# Reading a binder's interface with CheW

A lysine sits in a loop between two prolines, a positive charge at a site rich in isoleucines. It belongs to our target, the chemotaxis protein CheW from Clostridium, which faces an 85-residue helical minibinder. All structures and binding effects here are computed, and none is measured.

Target sequence: MNSYFEEQIEENDTISEKYITFYIDKEYYAIEIKYVLEIIGIQPITEIPKTPEFIKGIINLRGKIIPVMDVRTKFNKEFVQYHERTCIIVVEVDRVPTGLIVDGVSEVLKIEDHMISAVPSQEHEHTYIKGIGRIGEDIRIILDCKELIDGIEIY

Starting binder: MSKESKKEELKRFEETIKEMFEKVKELVKKAKGASPEEREKLYNEILDLMFEAFAYIFDFYENDLEMGYLAYRAVILKFNSLLDQ

Predicted complex (target, then binder):
Amino acid sequence: MNSYFEEQIEENDTISEKYITFYIDKEYYAIEIKYVLEIIGIQPITEIPKTPEFIKGIINLRGKIIPVMDVRTKFNKEFVQYHERTCIIVVEVDRVPTGLIVDGVSEVLKIEDHMISAVPSQEHEHTYIKGIGRIGEDIRIILDCKELIDGIEIY
Amino acid sequence: MSKESKKEELKRFEETIKEMFEKVKELVKKAKGASPEEREKLYNEILDLMFEAFAYIFDFYENDLEMGYLAYRAVILKFNSLLDQ
Repeated sequence: MNSYFEEQIEENDTISEKYITFYIDKEYYAIEIKYVLEIIGIQPITEIPKTPEFIKGIINLRGKIIPVMDVRTKFNKEFVQYHERTCIIVVEVDRVPTGLIVDGVSEVLKIEDHMISAVPSQEHEHTYIKGIGRIGEDIRIILDCKELIDGIEIY
Repeated sequence: MSKESKKEELKRFEETIKEMFEKVKELVKKAKGASPEEREKLYNEILDLMFEAFAYIFDFYENDLEMGYLAYRAVILKFNSLLDQ
């Protein structure tokens, strides 16, 4: 019996179940690792005037211009001064790289679809929240990376 | 503001952005033939020009955040395309 089934490995499904986790204050979030290009420490940011607070500006990463978004203020929280643990998660959506500024990165987790619960619509006012992932007693707010970057929300 | 005046403003905005694209294109071409030190200086000039474009976009669309964000992302895509040449 040969193993024709071994040739049908779906890498994209395996990658889509892996998430990078990060935190803002005491809340933990997750995005699919397939969007993540790299994680770097905070760098000098060239700020753009007259933008929403979450459009922080641009950075120069090895000759590439990377727009950066402040995730805390995207979540309509007050800005907090950056520190040595502040990270930039560089993601790519539709071939446009974007840096996500977060309080810190935690771990890479496998979060299977059955572990993710939908959020009721009246509590889900933000299009970028995909659901709640439960890993044992730990929870993670699962984000839709594309909606996070593309969405403009009126507050 | 009249309908005609708004069309004129948009045309000037688009022409200004196109001029910035051409300046970046020229700087990228110049950087290809430059020494490592001159190349870094040219890339800083490109960065400054891109910052000017982004500031101009949000100034132009100060009362239309959705259009400002769309223009910002479109201009980033174009700048990155020019940098890849």

Each design changes the binder and is compared with the baseline, the best design so far.

## 1. F58M and Y69I

What happens when F58M in helix 2 and Y69I in helix 3 replace aromatic rings with nonaromatic chains?

Prediction: Binding is weaker, so the starting design remains the baseline. There, F58 rests against target I48, T51 and I55, while Y69 touches target I55, D150 and I152 and hydrogen-bonds to the I149 backbone. Isoleucine cannot make that side-chain bond, but the variant has no reliable pose and either change could be responsible.

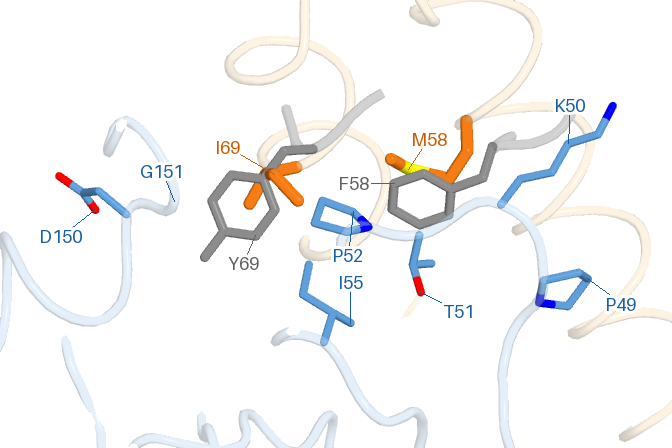
Y69I and F58M near target K50, T51, I55 and D150, with old side chains gray, new ones orange and target residues blue. Dashes in these pictures mark polar contacts in a single prediction; some don't hold up in repeat predictions, and the text doesn't count them.

## 2. F58L and R73N

How does F58L fare alongside R73N in helix 3?

Prediction: The pair scores below the baseline and is dropped. Leucine offers less packing surface than phenylalanine, and neutral asparagine cannot keep R73's salt bridge to target D150. With the pose uncertain, neither loss can be singled out.

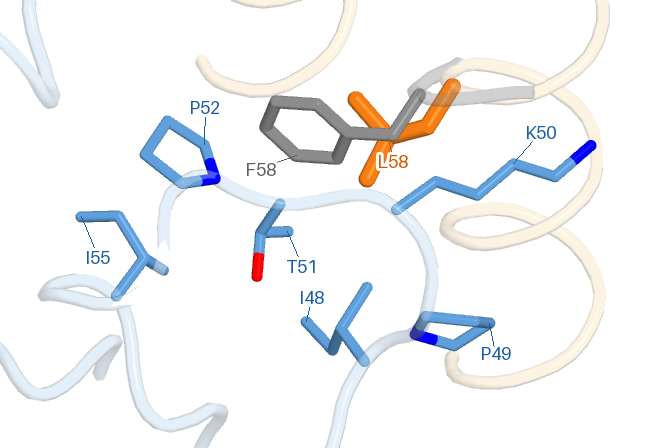
F58L beside target I48, T51 and I55.

## 3. L47F and F51H

Suppose helix 2 gains a phenylalanine through L47F and loses one through F51H. What follows?

Prediction: Binding is much stronger, and this design becomes the baseline. L47 touched target N60 and I65; the broader F47 also reaches T46, I58 and I59. F51 lay along target T46 through P49, whereas H51 packs against T46 and I58 and hydrogen-bonds to the E47 backbone. Wider packing and a polar ring suited to exposed backbone may both contribute.

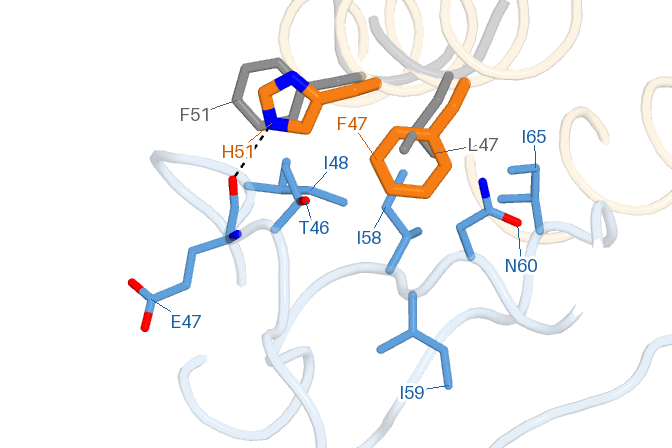
L47F and F51H among target T46, E47, I58, N60 and I65.

## 4. H51S and N80K

What does a small side chain, H51S, do together with a charged one in helix 3, N80K?

Prediction: The complex is greatly destabilized, and neither change is kept. N80 only grazed target I65 and P97, while K80 forms a salt bridge with target E92 and packs against R95 and P97. However, S51 loses the bond to the target's E47 backbone and hardly reaches T46 and I58, and binder F58 loses contact with target K50. These losses plausibly outweigh the new bridge.

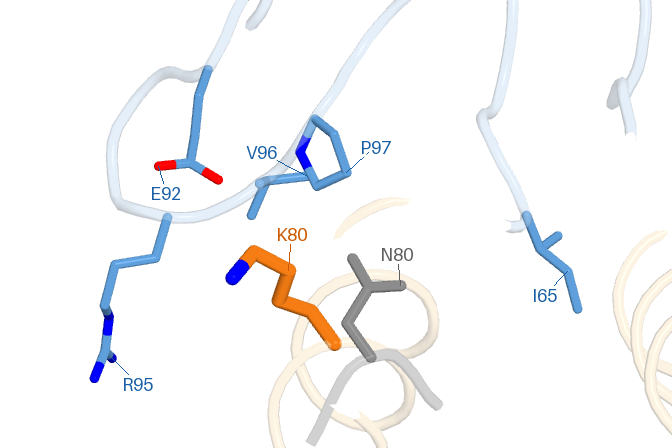
N80K near target E92, R95 and P97.

## 5. I76V

What does removing one carbon from helix 3, with I76V, do?

Prediction: The change is harmless but brings no clear gain, so I76 stays. Valine preserves the contact with target P67 and also meets V96. Either branched hydrophobic residue seems to suit this nonpolar patch.

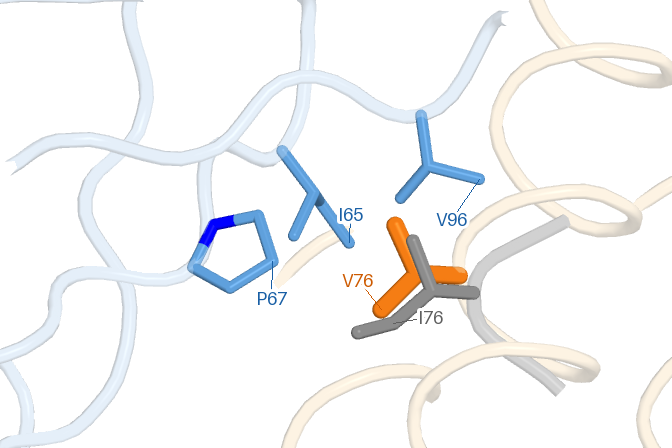
I76V beside target P67 and V96.

## 6. R73L

How does the complex respond when R73L removes a charge?

Prediction: Binding is about the same, and the baseline stands. R73 packs against target V96, hydrogen-bonds to T98 and pairs with D150; leucine only brushes V96. Binder F79 gains a contact with target I65, which may compensate. Alternatively, arginine's bonds may barely repay the cost of shedding water.

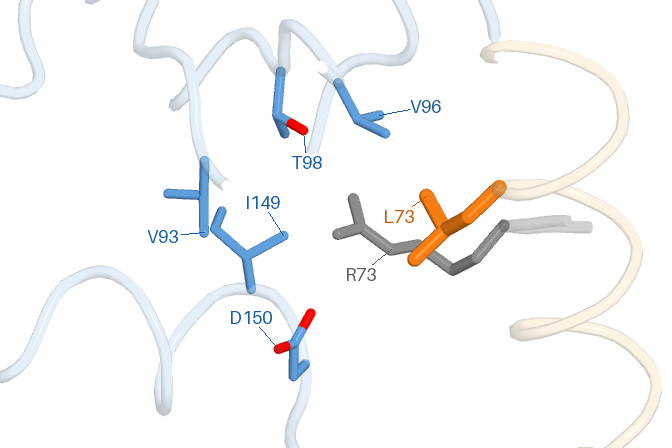
R73L near target V96, T98 and D150.

## 7. F54D and F58L

What comes of exchanging two helix 2 rings through F54D and F58L?

Prediction: The pair is very harmful and is discarded. In the baseline, binder F54 contacts target I48 and I58, and binder F58 covers target K50, T51, P52 and I55. No dependable pose emerges for the variant. Burying aspartate against isoleucines is probably costly, though F58L may share the blame.

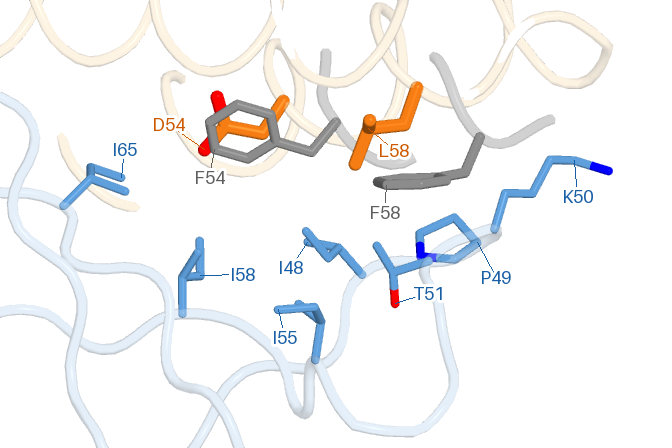
F54D and F58L near target I48, T51, I55 and I58.

## 8. I76K

And if I76K puts a long, charged side chain in helix 3?

Prediction: Binding is far weaker, so isoleucine stays. The variant cannot be placed with confidence. I76 packs against target P67, which offers nothing to offset a charge. Since valine is tolerated, this position appears to need hydrophobic character more than an exact size.

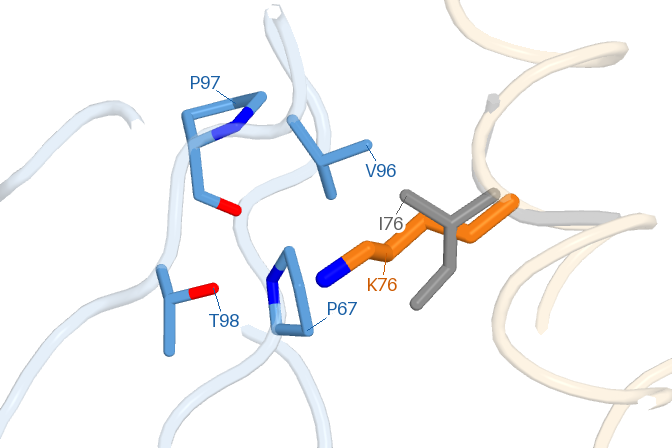
I76K, overlaid on the earlier design's pose, near target P67 and V96.

## 9. F47K

What does lysine do in helix 2, as F47K?

Prediction: This design scores below the baseline and is set aside. F47 spreads over target T46, I58, I59, N60 and I65, whereas lysine holds no lasting contact. A flexible, charged chain probably favors water over this largely nonpolar surface.

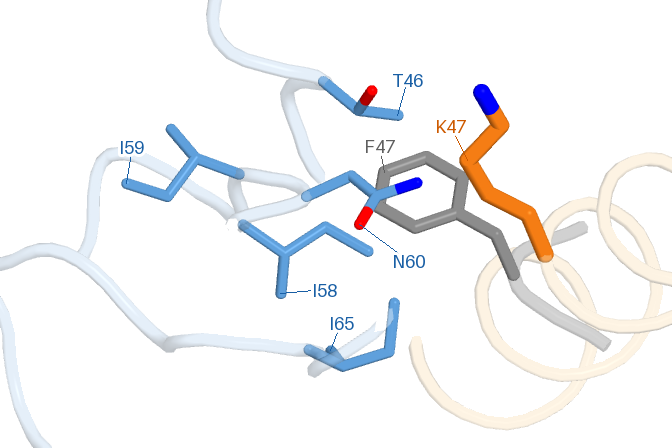
F47K near target T46, I58, I59 and N60.

## 10. F58L and E62R

What if F58L comes with E62R, a charge reversal in the loop after helix 2?

Prediction: The pair strongly destabilizes the complex and is not retained. E62 forms a salt bridge with target K50, which arginine would be expected to repel, and leucine removes the ring lying against that same lysine. Both explanations are tentative because the new pose is unresolved.

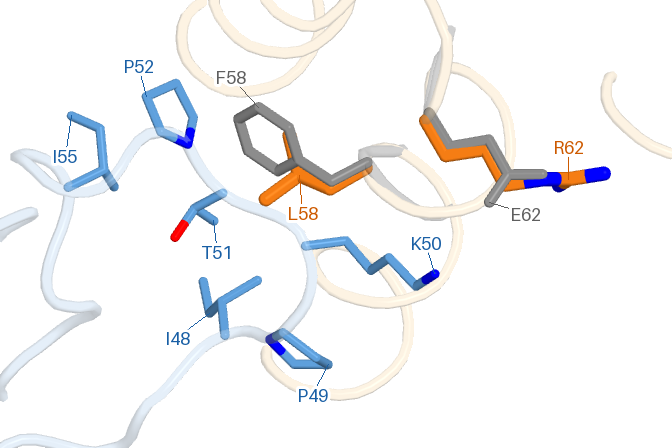
F58L and E62R around target K50, T51 and P52.

## 11. F54E and D59S

How does moving an acid along helix 2, with F54E and D59S, play out?

Prediction: Binding is much weaker, leaving the baseline in place. Glutamate brings charge to the position facing target I48 and I58, while serine gives up D59's salt bridge to target K50. There is no trustworthy pose, and either change could account for the loss.

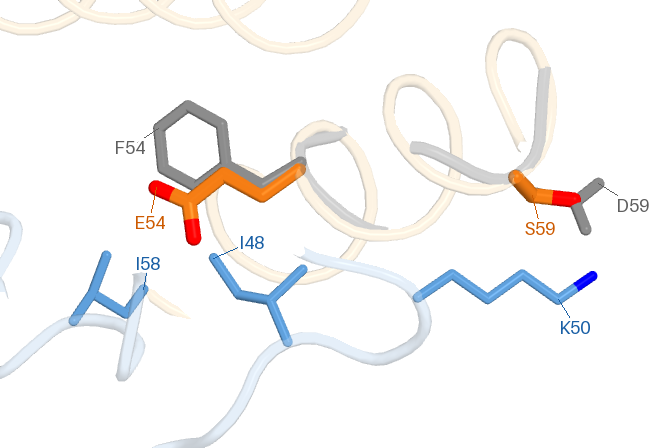
F54E and D59S, overlaid on the earlier design's pose, near target I48, K50 and I58.

## 12. F47I and E62D

What about F47I and E62D, which preserve hydrophobicity and charge respectively?

Prediction: The design falls far below the baseline and is dropped. Isoleucine may not span target T46 and I58 through N60 as the ring does, and the shorter aspartate may struggle to reach target K50. The pose is too uncertain to confirm either idea.

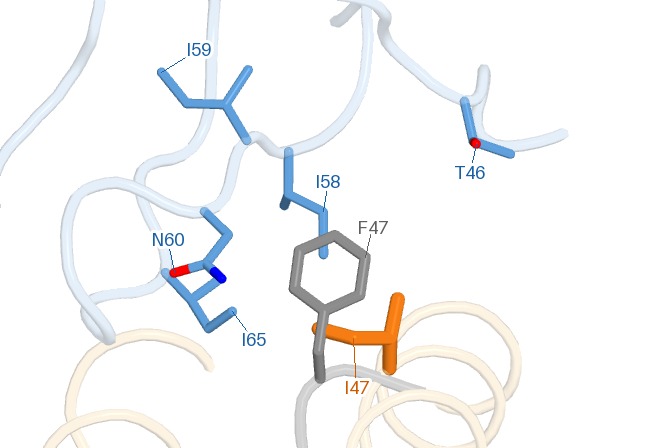
F47I near target T46, I58 and N60.

## 13. F58Y

What does one added hydroxyl, F58Y, do?

Prediction: It is harmful, and phenylalanine is kept. Tyrosine still lies against target K50, T51 and P52 but loses I55, although binder Y69 gains contact with target D150. The hydroxyl may shift the ring away from the hydrophobic I55.

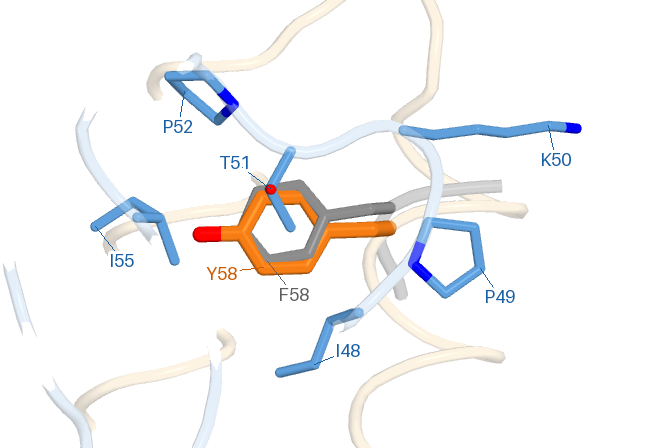
F58Y beside target K50, T51, P52 and I55.

## 14. F54L and L77K

How do F54L in helix 2 and L77K in helix 3 fare together?

Prediction: Binding is stronger, and both changes enter the baseline. L54 keeps the ring's contacts with target I48 and I58, and K77, like leucine, packs against target V96. Binder F47 loses target I65. Leucine preserves hydrophobic character and lysine can pack with its carbon stem, but the contacts neither explain the gain nor show which change supplies it.

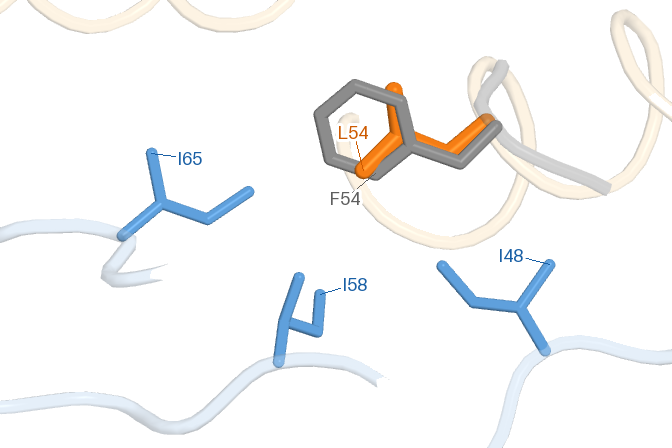
F54L beside target I48, I58 and I65.

## 15. L83V

What is the effect of L83V, near the end of helix 3?

Prediction: Binding is essentially unchanged, so L83 remains. Leucine only skims target G63, K64 and I65, and valine skims G63, while binder F47 regains target I65. Such a peripheral residue probably has little packing to lose.

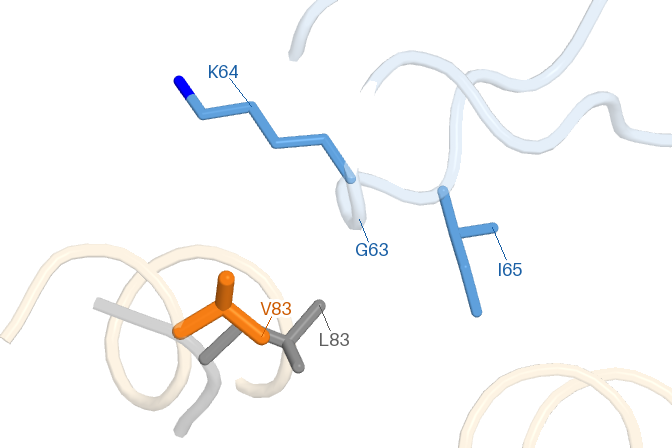
L83V near target G63, K64 and I65.

## 16. Y72F

What does removing a hydroxyl from helix 3, with Y72F, do?

Prediction: It stabilizes the complex, and the design becomes the baseline. Both rings pack against target I48, I55 and P67. Binder L54 now also touches target I65, and binder R73 gains a hydrogen bond to target T98. Phenylalanine likely suits these nonpolar neighbors because it has no hydroxyl to pull out of water.

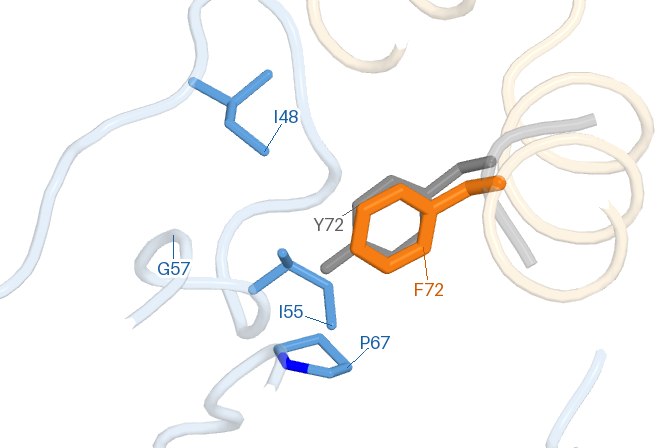
Y72F among target I48, I55 and P67.

## 17. F21Y and R73L

What happens when R73L is paired with F21Y in helix 1?

Prediction: The design scores level with the baseline and is not adopted. Neither ring at position 21 keeps contact with the target. R73 hydrogen-bonds to target T98 and the V93 backbone, packs against V96 and pairs with D150, while leucine only grazes V96, I149 and D150. As in design 6, this polar network seems to add little net stability.

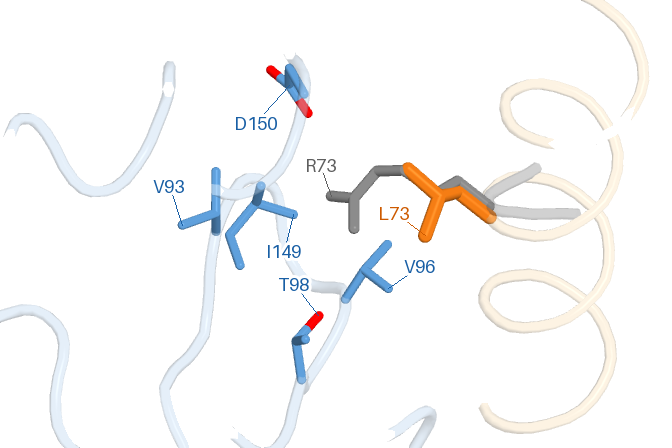
R73L near target V93, V96, T98 and D150.

## 18. F47R and L83R

What do two arginines, F47R and L83R, bring?

Prediction: Binding is far weaker, and the baseline holds. R47 gives up the ring's packing on target T46, I58 and I59 and scarcely reaches N60. R83 turns a glancing contact with target G63 into packing and a backbone hydrogen bond, and binder F79 gains target I65. Yet binder M50 and L54 lose target I65, and binder L65 loses target I154. Losing the ring is a likely cause, consistent with F47K, though L83R may contribute.

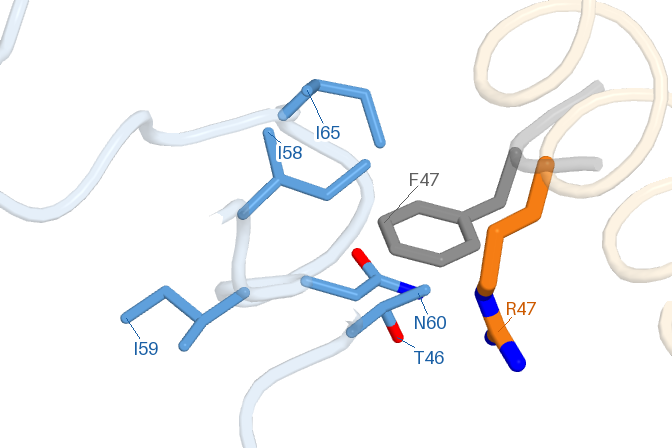
F47R near target T46, I58, I59 and N60.

## What this target wants

The best design is design 16, carrying L47F, F51H, F54L, Y72F and L77K. Its modelled interface is confident, and its predicted binding is much stronger than that of the start.

Final binder: MSKESKKEELKRFEETIKEMFEKVKELVKKAKGASPEEREKLYNEIFDLMHEALAYIFDFYENDLEMGYLAFRAVIKKFNSLLDQ

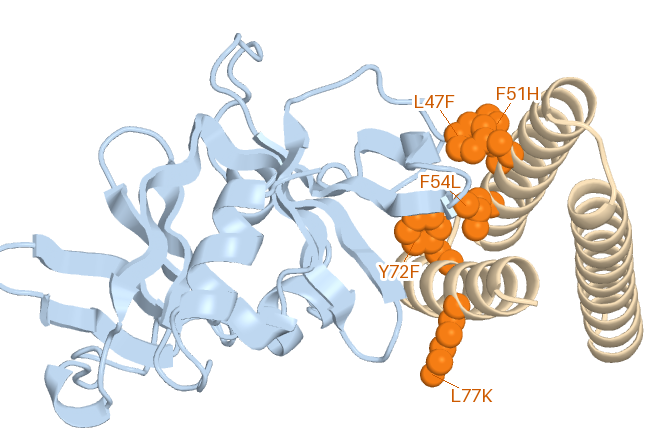
The final complex, with the target pale blue, the binder pale orange and side chains that differ from the start as orange spheres.

The predictions favor a hydrophobic core. On the binder, that means phenylalanine at 47 over target T46 and I58 through N60, leucine at 54 against target I48 and I58, and isoleucine or valine at 76 on target P67. Phenylalanine is preferred to tyrosine both at 58, along the target's K50 loop, and at 72, among target I48, I55 and P67.

Around that core, the favored designs keep H51 and Y69 bonded to the target's E47 and I149 backbones, and D59 and E62 paired with target K50, although these positions were only changed alongside others. Position 73 accepts leucine and position 83 valine. K77 belongs to the best design despite lying near the like charge of target R95.

The predictions argue against charge at 47 or 76 and, from paired changes only, against acids at 54, leucine at 58 and arginine at 62. They give no support to trading core packing for an extra salt bridge or hydrogen bond at the rim.